# A minibinder against a Microbulbifer tautomerase

The target, a tautomerase enzyme from Microbulbifer: MQLMVWVMHFKPIVLCSLVEGSRASLNKQALEQVIGRAYREHLSQPVTPRVIWMEVPSNQAFLEGKTSSVATLMAPVPDGTSNKLRHPFLYQLLEQWCLTTGGNKNEVVITAPDQSLSRAFLSANRKRMPPLRQITYIAKTLVRLVRSKSATGHFNTHINL

The starting binder, 63 residues long: DDDDEKLLSSKDAADPALMHIQPLGKFKGKKSSFIIADNGSKESKKILKKLAKKYGIDIDFYS

Predicted structure:
């Protein structure tokens, strides 16, 4: 009884950015399983997180640095979760991500924000658009995500930096 | 906070870790933890540590 009620209160949205054609881009299904396992095993959150993939074009250059295949994970945790709980969660994500992709630890950045902070981040990005452009952007993004889920099994979108 | 927006527009804002740390730090009173590789760039590491201290964000570098 309590497990079912508890699950209904915490529904994380995990944002994953990565370079098109990278090893991470080729392993989305296995990586979604890695993410779900980390929530279950380290945070006692038996939820299926919603993962949104944001692919960056391979020709996107970083200022004053080399191009790289760096992936970023924003994996929210319940507000107020201690850093002592966040660290094992983050390090399992890092280990399993690298094992799954065959990639270097230098190519991944992982953060575990409070869920309310993650939601504020998404809301703040939306507010930077004019209202008419916001409507168009939201509609295009929803169509793109639904089409990607139907075609590939993943909520996926492409962004330009 | 206009200073936080200026940091987002700096030349260093293209770094993947920097692209996330500033927006997450904008909402003080909330917690976030970062783990990132120590990639040998002393300048990037210095900037990330400075921002993490400014925003009270926990950050861990690994080799």
């Amino acid at each position: 009884m309590q497990l079912m009620v508890w699950v209904m209160h915490f529904k994380p949205i995990v944002l994953c950015s990565l370079v098109e054609g990278s090893r991470a881009s080729l392993n989305k299904q296995a990586l979604e399983q890695v993410i779900g396992r980390a929530y279950r095993e380290h945070l006692s959150q038996p939820v299926t997180p919603r993962v949104i993939w944001m692919e960056v074009p391979s020709n996107q250059a970083f200022l004053e640095g080399k191009t790289s295949s760096v992936a970023t994970l924003m994996a929210p945790v319940p507000d107020g979760t201690s850093n002592k709980l966040r660290h094992p969660f983050l390090y399992q994500l890092l280990e399993q991500w690298c094992l799954t992709t065959g990639g270097n630890k230098n190519e991944v950045v992982i953060t575990a924000p409070d869920q309310s902070l993650s939601r504020a981040f998404l809301s703040a990005n939306r507010k930077r658009m004019p209202p008419l452009r916001q409507i168009t952007y939201i509609a295009k993004t929803l169509v793109r995500l639904v089409r990607s889920k139907s075609a590939t099994g993943h909520f996926n979108t492409h962004i330009n930096l | 906070d206009d200073d936080d927006e200026k940091l987002l527009s700096s030349k260093d804002a293209a770094d993947p870790a920097l692209m996330h740390i500033q927006p997450l730090g904008k909402f003080k009173g909330k917690k976030s933890s970062f783990i990132i590789a120590d990639n040998g760039s002393k300048e990037s590491k210095k900037i990330l540590k400075k921002l993490a201290k400014k925003y009270g964000i926990d950050i861990d570098f690994y080799s």

The site on the target combines strand residues, including T72, M74 and V108 to P113, with helical stretches from N83 to L94 and S116 to A124. Loops add F62 to G65, K105 and N106, among others.

Every structure and outcome here comes from computation, not from an assay. Each round changes the baseline, meaning the best design so far. We begin with a binder that the model cannot place confidently on the target.

## Round 1: D4L

Binder D4, in the first helix, has no assignable partner. The predicted outcome of D4L is probably a loss of binding. The pose stays uncertain, so contacts offer no explanation.

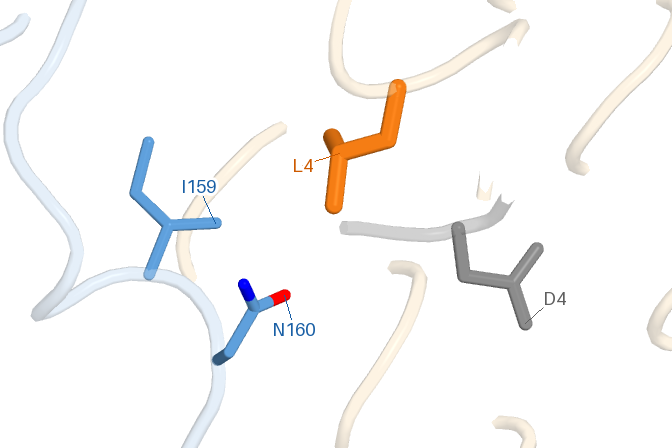
D4L near target I159 and N160, with the old binder laid onto the new pose, the old side chain gray, the new one orange and target residues blue. Throughout, dashed lines are the polar contacts of just the one model drawn; the text follows the consensus of the predictions, so the two can differ.

## Round 2: M19L

Binder M19 lies in the second helix, also without known contacts. With M19L in place, the binder is predicted to match the baseline. One hydrophobic side chain replaces another, and the placement remains unresolved.

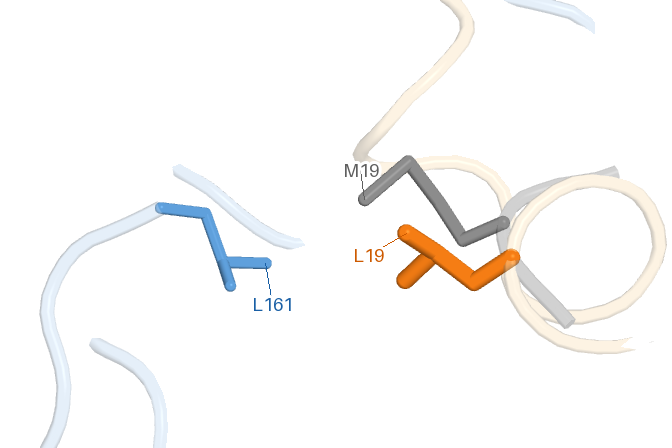
M19L with target L161.

## Round 3: P23M/K26E/S32I

These changes span the binder's second helix (P23, K26) and first strand (S32), none with defined partners. The predicted verdict is weaker binding. No reliable pose emerges, and the three effects cannot be separated.

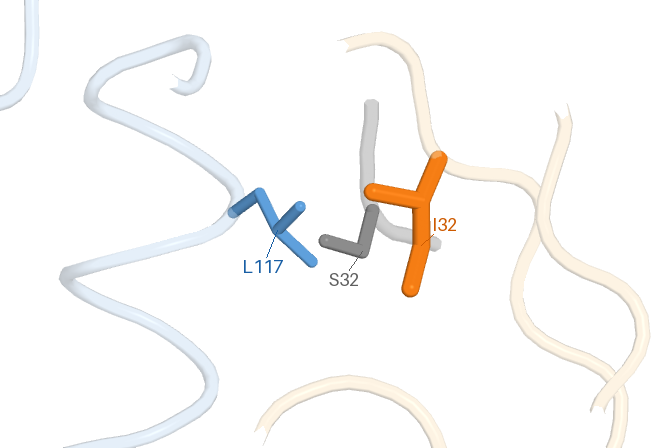
S32I with target L117, the old binder laid onto the new pose.

## Round 4: L24W/S33A/A37M

Binder L24 is in the second helix, and S33 and A37 are in the first strand, all still unplaced. If these changes were made, binding would be expected to suffer. The added bulk or the lost hydroxyl could be responsible, but the pose is too uncertain to say.

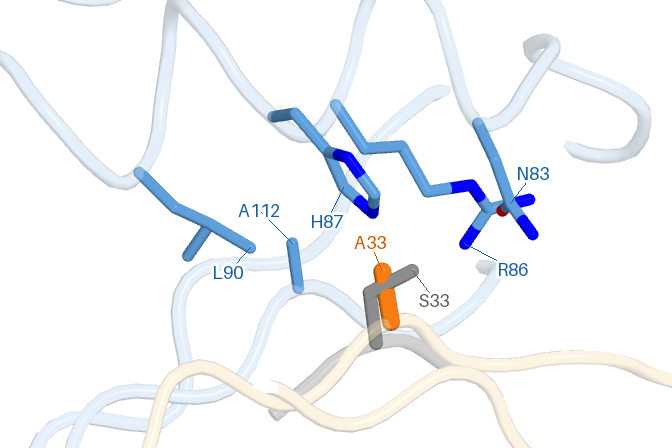
S33A with target N83, R86, H87, L90 and A112.

## Round 5: S33D

Binder S33, with no established contacts, now changes alone to an acidic residue. Per the model, S33D lowers affinity. Again there is no dependable interface to inspect.

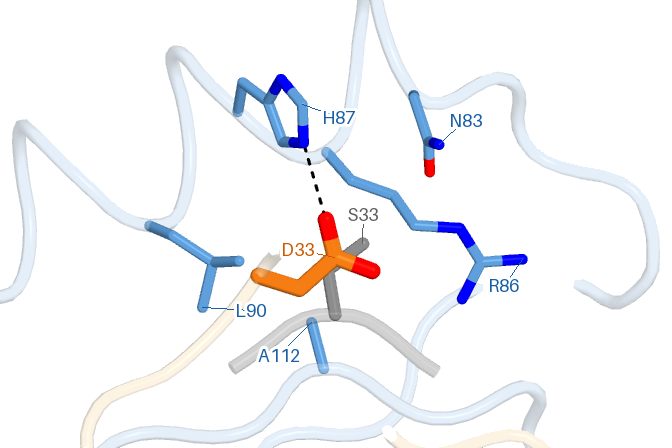
S33D with target N83, R86, H87, L90 and A112.

## Round 6: S33G

The same serine loses its side chain altogether. Next to the baseline, S33G is predicted to bind worse, and it remains unplaced. Aspartate and glycine both favor strands less than serine does, and both lack its hydroxyl; either fact might explain the two results.

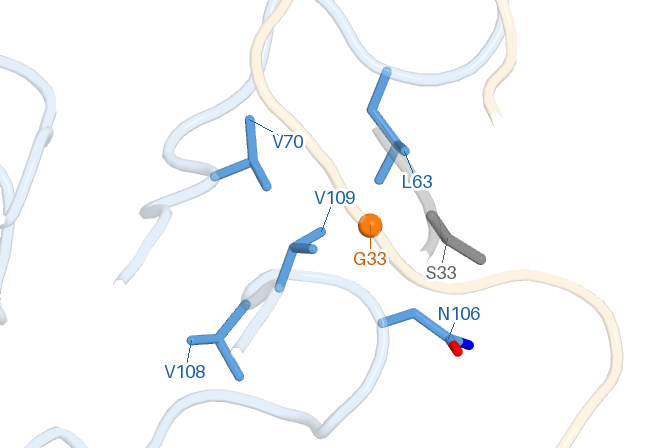
S33G with target L63, V70, N106, V108 and V109, the old binder laid onto the new pose.

## Round 7: A37Q/D38F/Y62A

Binder A37 in the first strand, D38 in the following loop and Y62 in the second strand have no known partners. The computed outcome is a loss of binding. With the pose unsettled, no single change can be blamed.

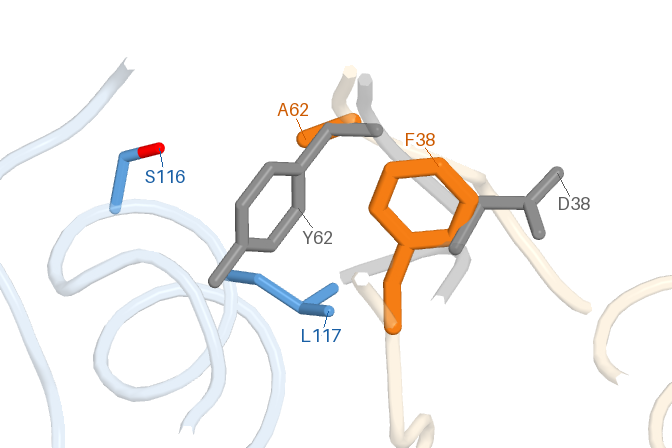
Y62A and D38F with target S116 and L117, the old binder laid onto the new pose.

## Round 8: Q22Y/K30Y/A37S

Binder Q22 sits in the second helix, K30 in the loop after it and A37 in the first strand, all without assigned contacts. With these changes in place, the binder is predicted to outbind the baseline by a wide margin, and all three are carried forward.

The model now finds a confident pose. Binder Y30 lies against target D114, S116 and L117, a partly polar, partly hydrophobic patch well suited to tyrosine. Binder S37 hydrogen-bonds to target N106, which alanine's side chain cannot do. Y22 makes no consistent contact. Y30 and S37 are therefore the plausible contributors, though neither is tested alone.

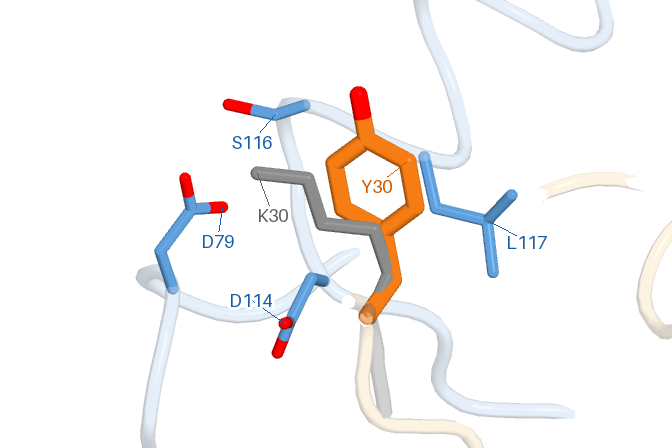
K30Y with target D79, D114, S116 and L117.

## Round 9: A14K

Binder A14, in a loop, just grazes target F62. The predicted verdict on A14K is steady binding, so alanine stays. The lysine rests against F62, and binder D15 gains a hydrogen bond to the backbone of target E64. The cost of ordering a flexible side chain may offset these additions.

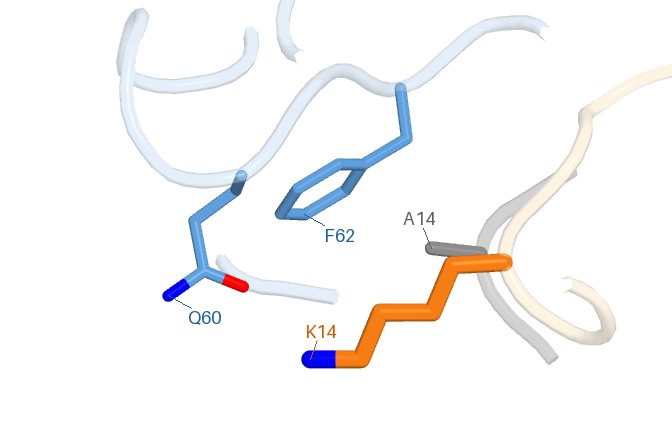
A14K with target Q60 and F62.

## Round 10: F27H/S32A/N39W

Binder F27, in a loop, covers target L117, A120, F121 and A124. Binder S32 touches target P113, and loop residue N39 touches target N106. If all three were changed, the model expects binding to be compromised.

H27 keeps only L117 and A120, A32 still meets P113, and W39 leaves N106 and merely brushes E64. Some contacts form elsewhere, including binder L24 with target F121. A smaller, polar ring on a hydrophobic helix face is a likely liability, but the other changes may share the blame.

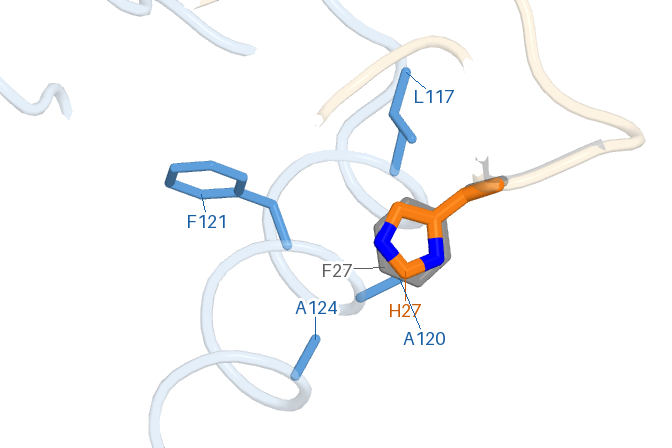
F27H with target L117, A120, F121 and A124.

## Round 11: S41R

Binder loop residue S41 hydrogen-bonds to target E64 through both side chain and backbone. Per the model, S41R boosts affinity, and it joins the baseline.

One might expect a salt bridge to E64, but the arginine instead lies against target L63, presumably using its aliphatic stem. Binder A14 gains a backbone-to-backbone hydrogen bond with E64, while binder D15 meets L63 and no longer crowds E64 with a like charge. Farther off, binder L24 trades target T111 for F121, and F27 loses A124. The gain probably reflects better seating of the target's L63–E64 loop.

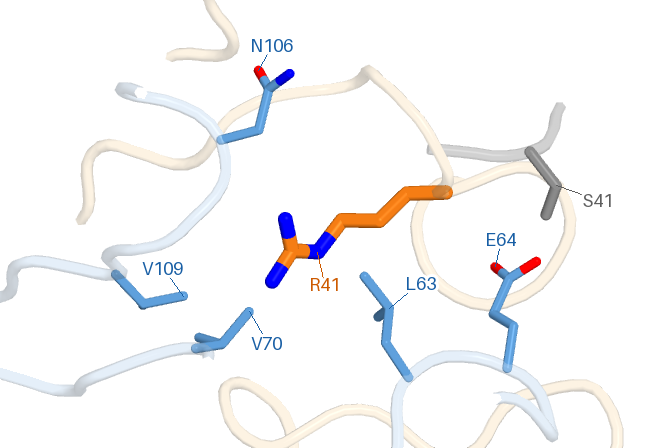
S41R with target L63, E64, V70, N106 and V109.

## Round 12: S10H/M19L/K26L

Binder S10, in a loop, and M19 and K26, in the second helix, have no persistent target contacts. Next to the baseline, this variant is predicted to bind worse.

The new side chains make no lasting contacts either. Yet binder A14 and D15 lose their hold on target E64 and L63, and binder H20 loses its hydrogen bond to target T72. New packing by binder P16 and F27 apparently does not compensate. The effect seems indirect, perhaps through the set of the loop and helix.

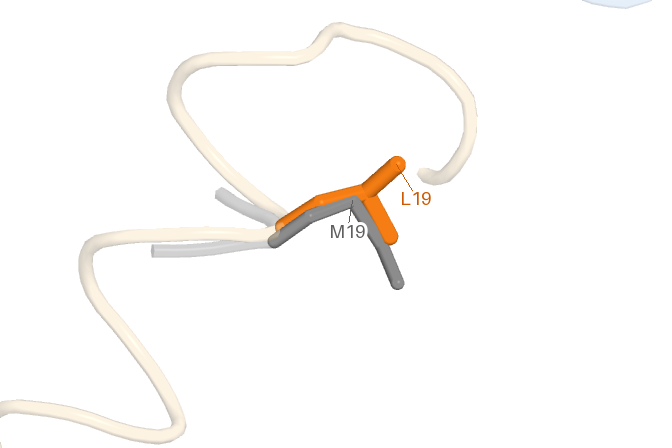
M19L, with no target residue close enough to draw.

## Round 13: S9N/S10H/R41S

Binder S9, in the first helix, and S10 stand clear of the target, while R41 rests on target L63. The predicted outcome is a large loss of binding.

None of the replacements engages the target consistently, and the same A14, D15 and H20 interactions disappear. Removing the arginine probably contributes, but S10H is common to this round and the previous one, so it is also suspect.

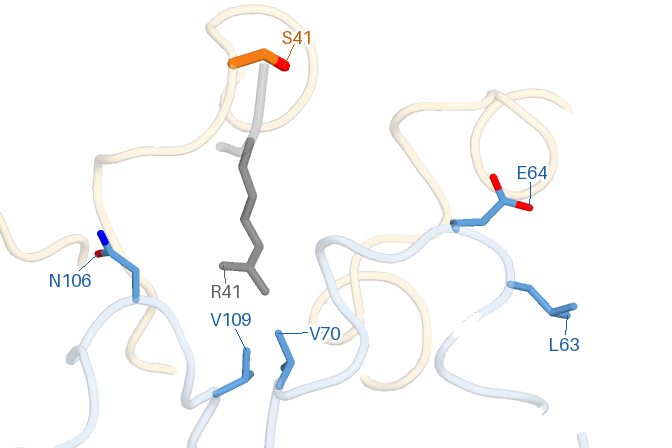
R41S with target L63, E64, V70, N106 and V109.

## Round 14: L8R

Binder L8, in the first helix, has no regular partner. With L8R in place, the binder appears in the model to match the baseline, and leucine is retained. The arginine skims target K149 and A151. Binder S32 and S33 lose hydrogen bonds to target T111, and L24 loses F121; the contacts do not explain why this costs so little.

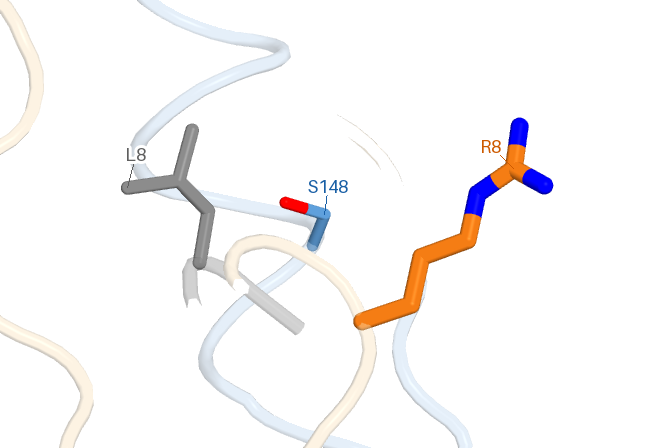
L8R with target S148, the old binder laid onto the new pose.

## Round 15: F34S

Binder F34, in the first strand, lies against target T111. The computed verdict on F34S is much weaker binding.

Serine still touches T111, but the pose shifts. Binder L24 loses target M74 and F121, and A14 loses its backbone bond to E64. Such distant effects suggest that the ring supports the arrangement of the binder's helix and strand, beyond its own contact.

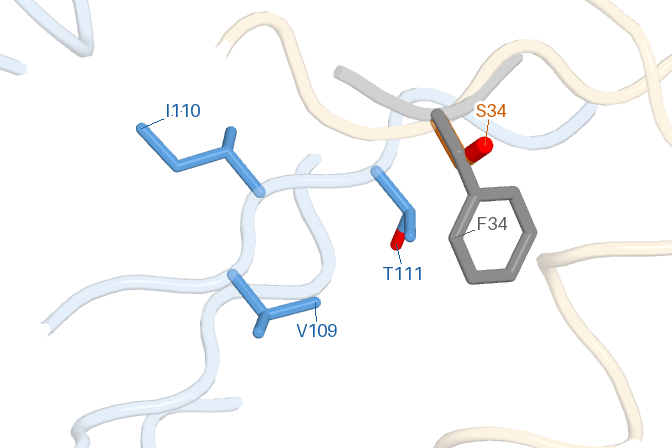
F34S with target V109, I110 and T111.

## Round 16: Y30I/I35M/N39A

Binder Y30 covers target D114, S116 and L117, and binder N39 touches N106. Between them, strand residue I35 nestles among target L90, Y91, L94 and I110 and pairs its backbone with I110. If these changes were made, predicted binding would be severely compromised.

The confident pose is gone. Losing an aromatic ring, a strand-favoring branched side chain and an amide together plausibly loosens the whole strand, though their shares are unknown.

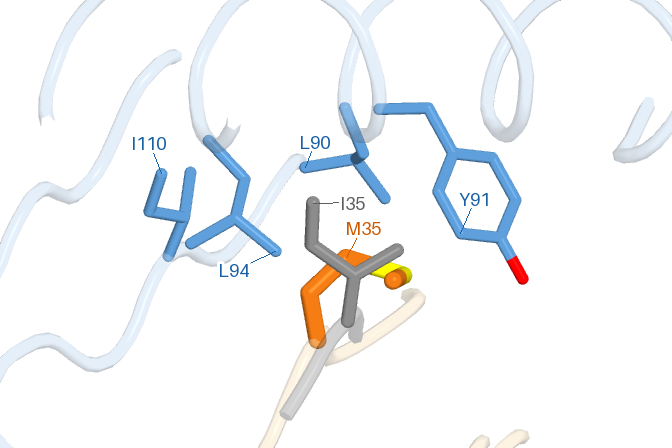
I35M with target L90, Y91, L94 and I110.

## The resulting design

The best design overall carries Q22Y/K30Y/A37S/S41R: DDDDEKLLSSKDAADPALMHIYPLGKFKGYKSSFIISDNGRKESKKILKKLAKKYGIDIDFYS

It has a confident modelled interface and is predicted to bind far better than the start.

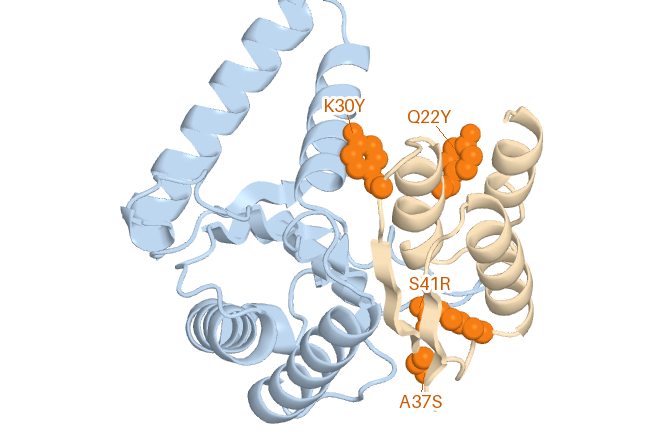
The final complex, with the target pale blue, the binder pale orange and side chains that differ from the start as orange spheres.

## What this target wants

The predictions favor a binder strand paired with the target's, through backbone bonds from binder S33 to target A112 and from I35 to I110. Along it they favor serine at 33, near target N83, a large aromatic at 34, a branched hydrophobe at 35 facing target L90, Y91 and L94, and a small hydrogen-bonding residue at 37 for target N106.

On one flank, binder L24, F27 and Y30 supply hydrophobic and aromatic cover around target L117 and F121. On the other, arginine at 41 lies on target L63, while the backbone of binder 14 and 42 to 44 holds target E64. Binder H20 hydrogen-bonds to target T72, and D58, D60 and Y62 add hydrogen bonds to target H87, Y91 and the backbone of K105 and V108. Support is most direct for positions 34 and 41; the rest depends on combined changes, unposed variants or the final model.

The predictions argue against shrinking F34, placing aspartate or glycine at 33 and, more tentatively, making 27 polar or putting histidine at 10. Added peripheral contacts at 8 and 14 bring no predicted benefit, and residues that never touch the target are not necessarily free to change.